# Designing a minibinder for GCN5

The target is histone acetyltransferase GCN5 from Eurotiomycetidae, possibly a single domain of it.

Target sequence: MDELARAPRHGPHFNELRRFLNQIQNHKQAWTFLSPVNKDEVPDYYNVITSPMDLSAMEQRLGQDSYTAPKDLVANLTLIFSNCRPYNDATTVYAKCANKLEKYMWSLIKEIPEWFDLLEE

Starting binder: GPSELLREFLEAMFEYLSSDEGEFANVDDIGPSVSEEYSDETLRDLKDEMKEYGSELTYQERPMAQFLIKVIERALQ

The predicted pose of the binder on its target:
Amino acid sequence: MDELARAPRHGPHFNELRRFLNQIQNHKQAWTFLSPVNKDEVPDYYNVITSPMDLSAMEQRLGQDSYTAPKDLVANLTLIFSNCRPYNDATTVYAKCANKLEKYMWSLIKEIPEWFDLLEE
Amino acid sequence: GPSELLREFLEAMFEYLSSDEGEFANVDDIGPSVSEEYSDETLRDLKDEMKEYGSELTYQERPMAQFLIKVIERALQ
């Protein structure tokens, strides 16, 4: 390995994924998902939700090149939305935000031809 | 602790963020509306309060404050 050449750049999808995640994070409906649920204030959350996910964790994973393909990042977003249903009644602001942000996510993907495989039946 | 102005700001913003108004709005869309209502000095004070008194905010208010800090930072650019 040539450790003196240059620091490694991010993987091949990084800029594309960064832009996509930024659009999600800056959306009006994203506010409830920006940080992990506080265990001290909602102590039984982690008994119900065994695979927690939030947008800050995703940002960290993106910076570490943990997403090798767009589908892996979209899977984490889908996990955020699906975690809302077991814990939150459908009438809550959290469930409504999840539904609207998921709708927005798919609207973005429909504008990215290289990701159209994610839309397959 | 948190000022009365901050509490009023958070209440107004919760109503907006919970509504169907601006379904596809983002930080760059919301910032100008906030700048129309509040002076730059007031926005800086609100941001500083949210950062300083974050632990005194309710469970619901804290993630909202995190988002609103980004809105204010964009509005002050």
């Amino acid at each position: 390995m040539d450790e003196l050449a240059r620091a490694p750049r991010h993987g091949p999808h990084f800029n594309e994924l960064r832009r996509f995640l930024n659009q999600i994070q800056n959306h009006k409906q994203a506010w409830t998902f920006l940080s992990p649920v506080n265990k001290d204030e909602v102590p039984d959350y982690y008994n119900v939700i065994t695979s927690p996910m939030d947008l800050s964790a995703m940002e960290q994973r993106l910076g570490q090149d943990s997403y090798t393909a767009p589908k892996d990042l979209v899977a984490n977003l889908t996990l955020i939305f699906s975690n809302c249903r077991p814990y939150n009644d459908a009438t809550t602001v959290y469930a409504k935000c999840a539904n609207k942000l998921e709708k927005y996510m798919w609207s973005l993907i429909k504008e990215i031809p290289e990701w159209f495989d994610l839309l397959e039946e | 602790g948190p000022s009365e102005l901050l509490r009023e700001f958070l209440e107004a913003m919760f109503e907006y963020l919970s509504s169907d108004e601006g379904e596809f709005a983002n930080v760059d869309d919301i910032g100008p509306s906030v700048s129309e209502e509040y002076s730059d000095e007031t926005l800086r004070d609100l941001k500083d309060e949210m950062k300083e008194y974050g632990s005194e905010l309710t469970y619901q208010e804290r993630p909202m404050a995190q988002f609103l800090i980004k809105v204010i930072e964009r509005a002050l650019q």

All structures and binding outcomes here are computed, not measured.

## F67V

Problem: The starting binder is the first template, the design to beat. Its Phe67, in helix 4, touches target Asn26, His27, Trp31 and Leu34. Is F67V a gain or a loss for binding?

Solution: A large predicted loss, with no reliable bound arrangement. Valine is probably too small to fill the ring's place. The template stays.

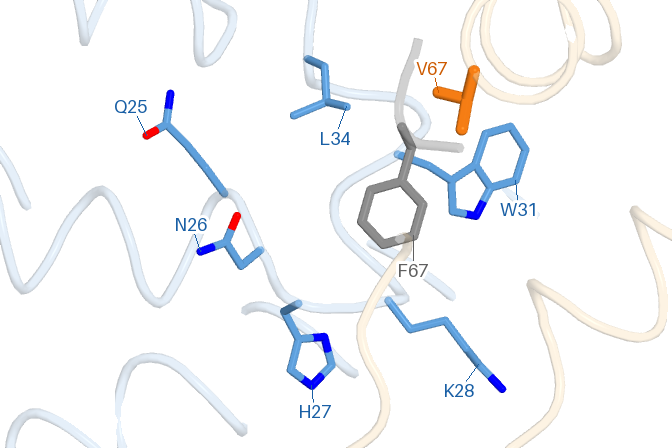
F67V (old side chain gray, new orange) with target residues in blue, including Asn26, His27, Trp31 and Leu34. These views use one predicted model apiece and draw its polar contacts as dashes; the discussion ignores those that don't recur across predictions.

## Q60I

Problem: Binder Gln60, in helix 4, rests against target Trp31. What is the effect of Q60I?

Solution: Positive, as modelled. Isoleucine keeps the contact, and its nonpolar side chain likely suits tryptophan better than an amide does. This variant becomes the template.

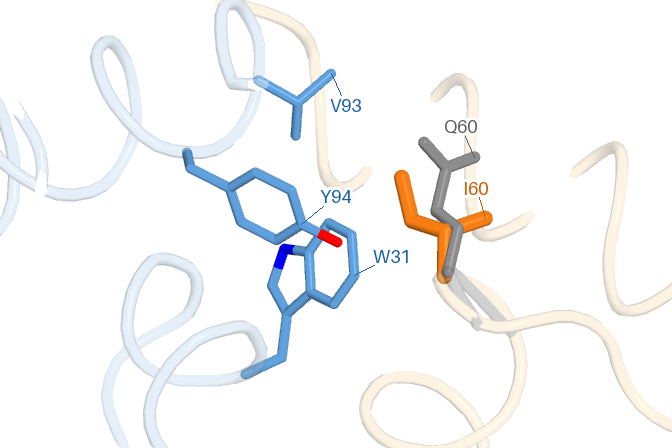
Q60I with target Trp31, Val93 and Tyr94.

## Y16Q

Problem: Binder Tyr16, in helix 1, lies against target Lys28 and hydrogen-bonds to it through the backbone. Can Y16Q be regarded as beneficial?

Solution: No, it is predicted to be detrimental. The bond survives but the packing goes, although binder Phe67 now reaches Lys28. Glutamine presumably covers lysine's hydrocarbon stem less well than a ring. The template stays.

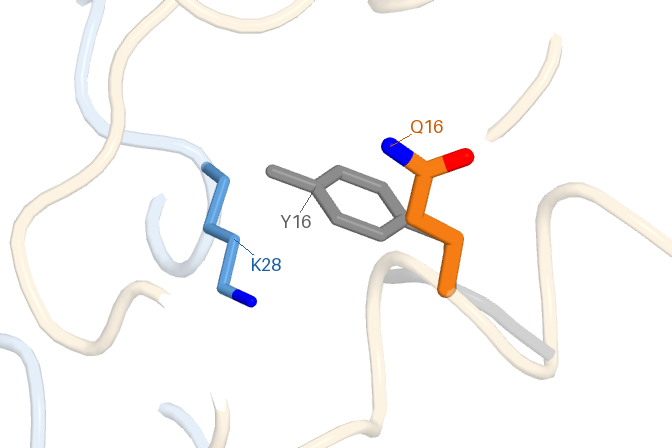
Y16Q with target Lys28.

## P63A

Problem: Binder Pro63, in helix 4, touches target Trp31. Is P63A a gain or a loss?

Solution: A predicted gain. Alanine keeps the contact, while binder Tyr59 leaves target Val42 to touch Asn38 and hydrogen-bond to its backbone. Binder Phe67 also reaches target Lys28. Removing proline may let the helix settle more favorably. This variant becomes the template.

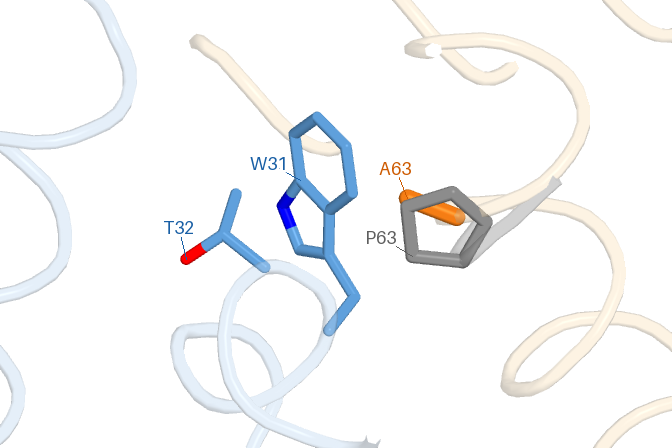
P63A with target Trp31 and Thr32.

## A25S

Problem: Binder Ala25, in a loop, shares a backbone-to-backbone hydrogen bond with target Lys28. How does A25S affect binding?

Solution: Negatively, in the prediction. Serine keeps the bond and touches target His27, but binder Leu17 loses target Lys28 and binder Glu23 loses its backbone bond to His27. The hydroxyl may crowd the loop. The template stays.

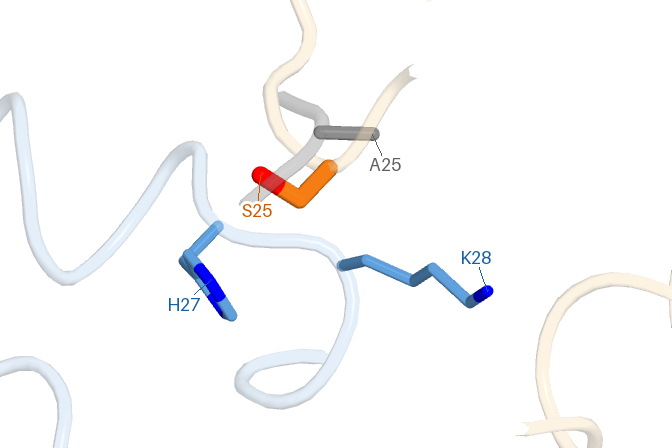
A25S with target His27 and Lys28.

## G22D

Problem: Binder Gly22, in the same loop, only grazes target Lys28. Is G22D beneficial?

Solution: No, it is computed to be inconsequential. Binder Tyr59 regains target Val42, but aspartate also just skims Lys28, probably too distant to pair charges. The template stays.

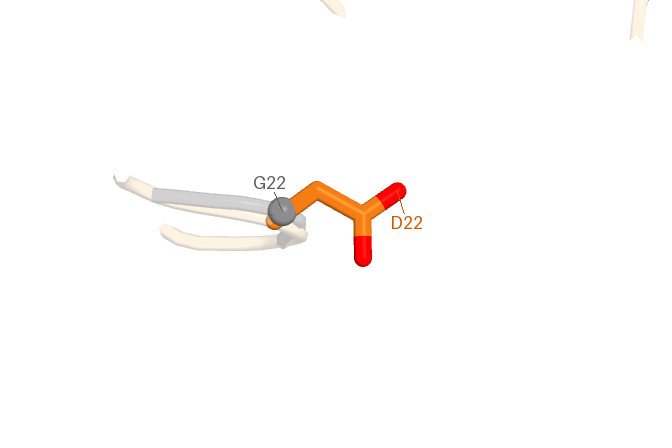
G22D, with no target residue near enough to draw.

## R62K

Problem: Binder Arg62, in helix 4, forms a salt bridge with target Glu41. Would you call R62K a gain or a loss?

Solution: Seemingly neither; the prediction is a wash. Lysine keeps the bridge, and binder Tyr59 touches target Val42. Either positive side chain appears to serve. The template stays.

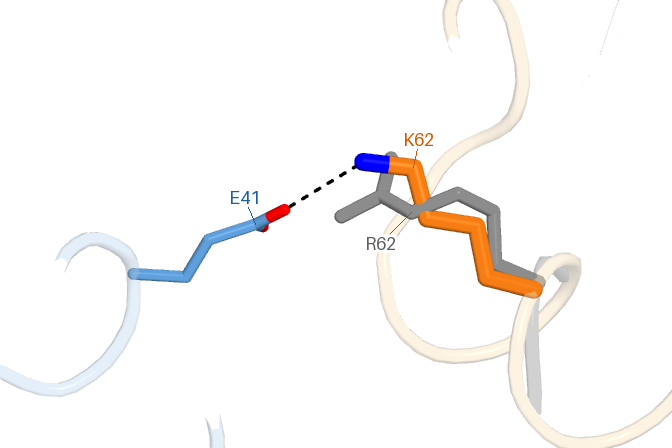
R62K with target Glu41.

## E23D

Problem: The backbone of binder loop residue Glu23 hydrogen-bonds to target His27. What is the effect of E23D?

Solution: Neutral, as modelled. Aspartate keeps that bond, adds another to target Gln29 and forms a salt bridge with target Lys100. Binder Lys70 loses its bond to target Gln25's backbone, perhaps offsetting the additions. The template stays.

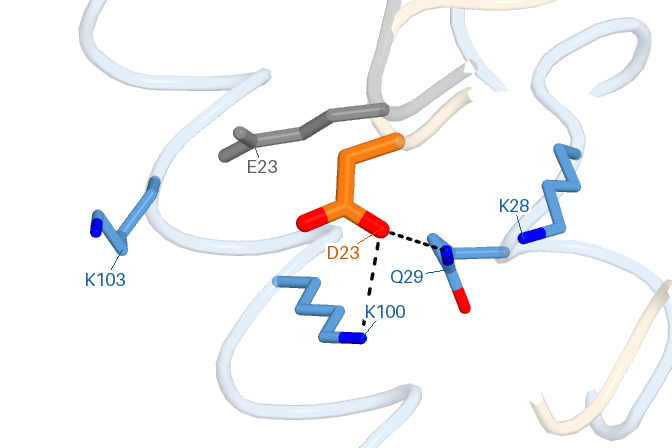
E23D with target Lys28, Gln29, Lys100 and Lys103.

## F24Y

Problem: Binder Phe24, in the loop, leans on target Tyr104. Does F24Y help engage the target?

Solution: No, the predicted effect is negligible. The ring still meets Tyr104, and the added hydroxyl apparently finds no partner. Binder Lys70 loses its bond to target Gln25. The template stays.

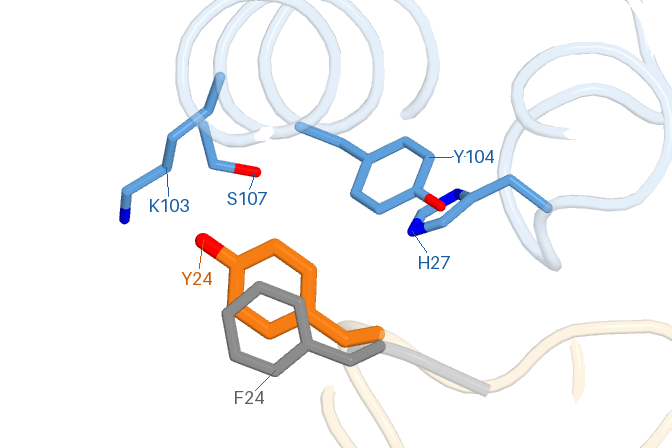
F24Y with target His27, Lys103, Tyr104 and Ser107.

## E21H

Problem: Binder Glu21, in the loop, hydrogen-bonds to target Lys28 through its backbone. Is E21H a gain or a loss?

Solution: Neither, by prediction. That bond persists, though binder Lys70's bond to target Gln25 lapses. A backbone contact probably needs no particular side chain here. The template stays.

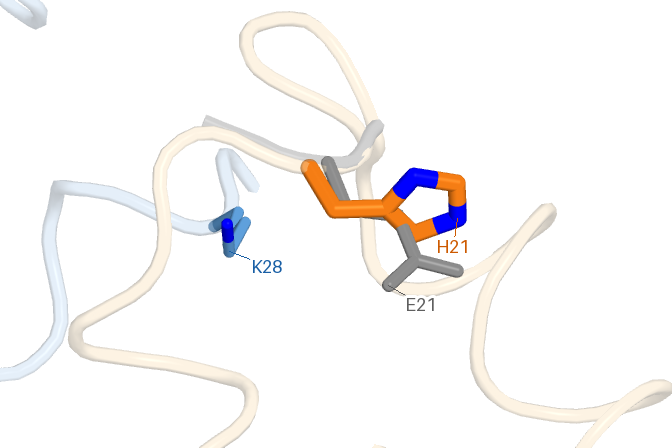
E21H with target Lys28.

## F14Y

Problem: Binder Phe14, in helix 1, sits against target Trp31. What does F14Y do to binding?

Solution: The computed effect is neutral. Tyrosine holds the same contact, while binder Leu17 slips off target Lys28. Either ring seems adequate. The template stays.

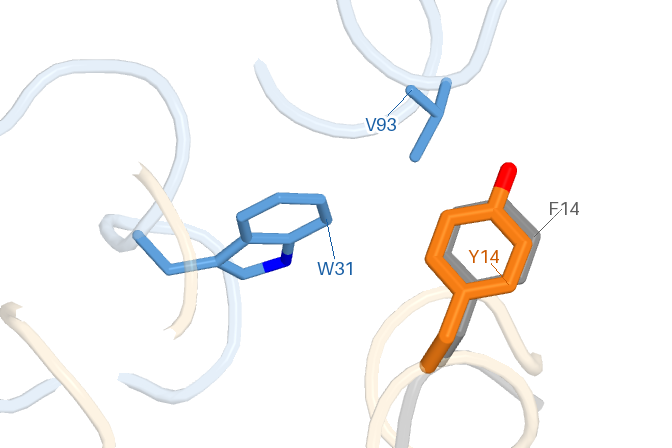
F14Y with target Trp31 and Val93.

## V27T

Problem: Binder Val27, in helix 2, touches target Asn26, and their backbones hydrogen-bond. Is V27T beneficial?

Solution: No, it is predicted to be detrimental. The contacts are unchanged and do not explain this; placing a hydroxyl in a sheltered spot may be costly. The template stays.

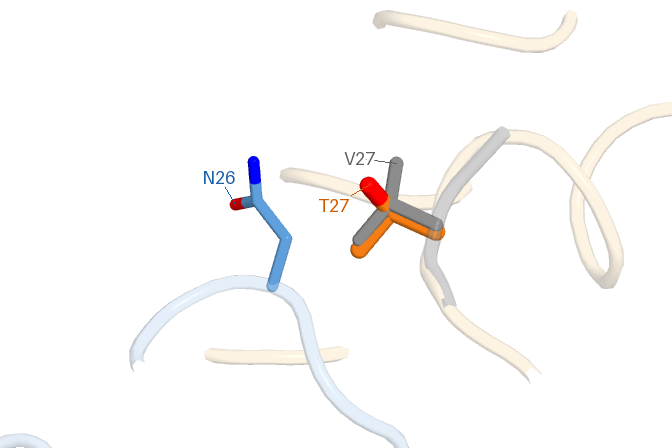
V27T with target Asn26.

## L17F

Problem: Binder Leu17, in helix 1, contacts target Lys28 and Trp31. Is L17F a gain or a loss?

Solution: A large predicted loss. Phenylalanine keeps Lys28 but loses Trp31, suggesting that the rigid ring cannot fit where leucine does. The template stays.

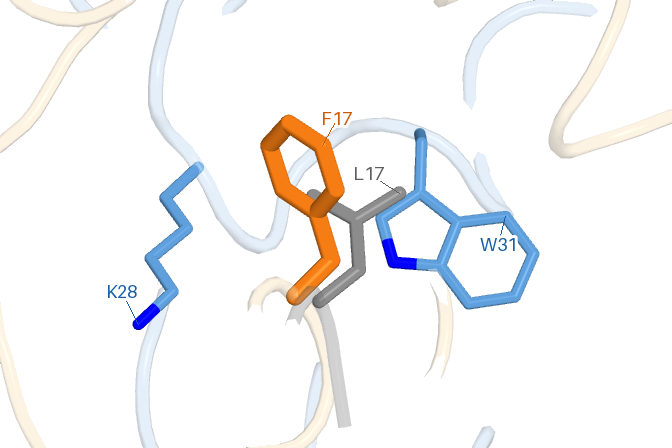
L17F with target Lys28 and Trp31.

## R62M

Problem: Binder Arg62 pairs its charge with target Glu41. What is the effect of R62M?

Solution: Negative, as modelled. Methionine makes no lasting target contact. Binder Tyr59 gains target Val37 but loses its bond to Asn38, and binder Lys70 loses its bond to target Gln25. Since lysine is tolerated, the missing charge is the likely cause. The template stays.

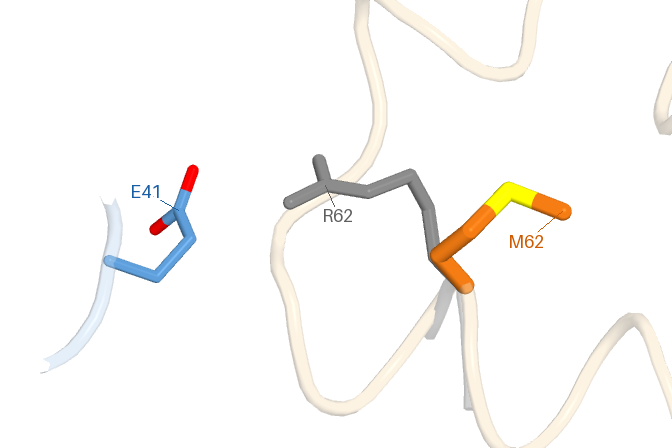
R62M with target Glu41.

## Y16F

Problem: Binder Tyr16 meets target Lys28 through both packing and a backbone bond. Can Y16F be considered beneficial?

Solution: No, it is predicted to be inconsequential. Both contacts remain, although binder Leu17 and Ile30 lose Lys28. Taken with Y16Q, this suggests that the ring matters and its hydroxyl is dispensable. The template stays.

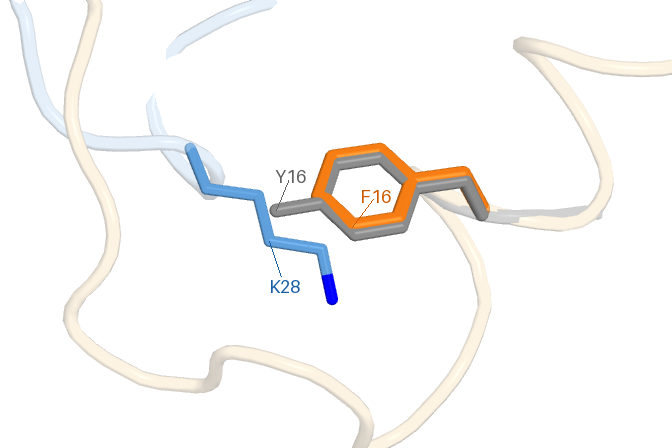
Y16F with target Lys28.

## E21D

Problem: Binder Glu21 reaches target Lys28 through a backbone bond. Is E21D a gain or a loss?

Solution: A wash, in the prediction. The bond remains, as with histidine, so side-chain length and charge seem unimportant. The template stays.

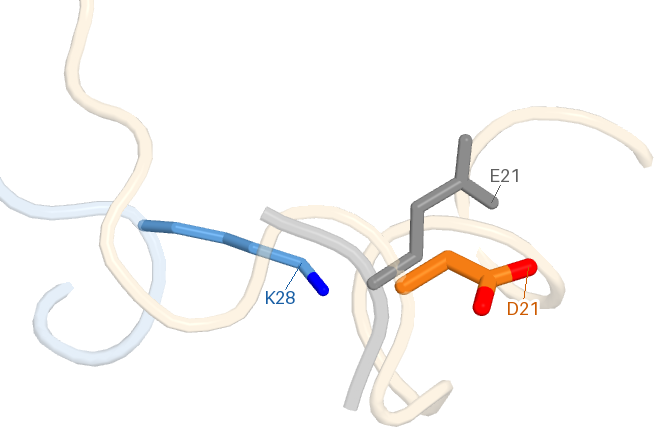
E21D with target Lys28.

## S18L

Problem: Binder Ser18, in helix 1, only brushes target Val93. How does S18L affect binding?

Solution: The modelled effect is neutral. Leucine rests on Val93, and its backbone bonds to target Lys100. Binder Phe14 gains target Val93, binder Phe24 gains target Ser107, and binder Leu17 trades target Lys28 for a backbone bond to Gln29. Why these additions bring no benefit is unclear. The template stays.

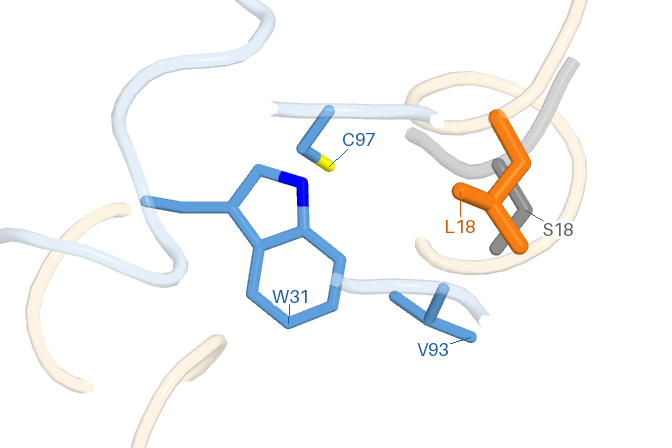
S18L with target Trp31, Val93 and Cys97.

## F24N

Problem: Binder Phe24 lies against target Tyr104. Is F24N beneficial?

Solution: Yes, it is predicted to be beneficial. Asparagine keeps Tyr104 and hydrogen-bonds to target His27, although binder Glu23 loses its His27 bond and binder Phe67 loses target Lys28. The compact amide probably reaches a polar partner that neither phenylalanine nor tyrosine can bond to. This variant becomes the template.

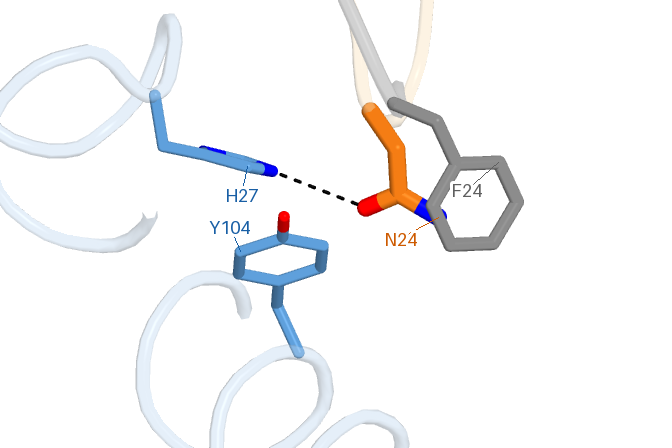
F24N with target His27 and Tyr104.

## The final design

The best design carries Q60I, P63A and F24N. It is predicted to bind far better than the start, with a confidently modelled interface.

Final binder: GPSELLREFLEAMFEYLSSDEGENANVDDIGPSVSEEYSDETLRDLKDEMKEYGSELTYIERAMAQFLIKVIERALQ

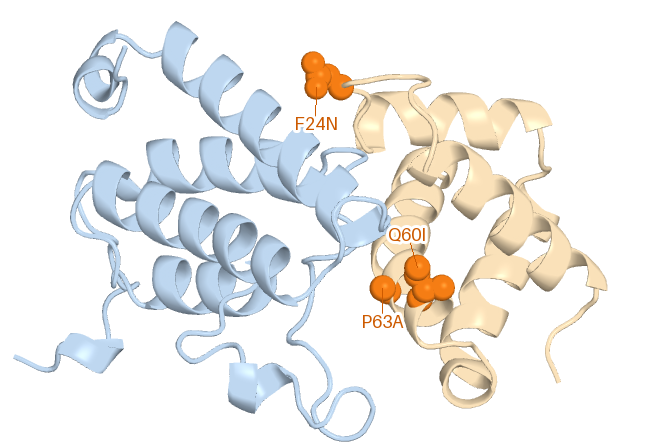
The final complex, target pale blue and binder pale orange, with the side chains changed by Q60I, P63A and F24N as orange spheres.

## What the target wants

The predictions favor a well-fitted nonpolar surround for target Trp31, supplied by binder Phe14, Leu17, Ile60, Ala63, Met64 and Phe67. Size appears critical: shrinking Phe67 to valine or enlarging Leu17 to phenylalanine brings the largest predicted losses.

At target Lys28, they favor an aromatic ring at binder position 16, and the best design holds backbone bonds from binder positions 16, 19, 21 and 25. Binder positions 21 to 23 tolerate the substitutions tried, while Ala25 and Val27 fare better than their hydroxyl-bearing replacements.

Among polar contacts, the predictions favor asparagine at binder position 24 for target His27, and arginine or lysine at binder position 62 for target Glu41. They argue against removing that charge, keeping proline at binder position 63, or assuming that extra contacts alone improve binding.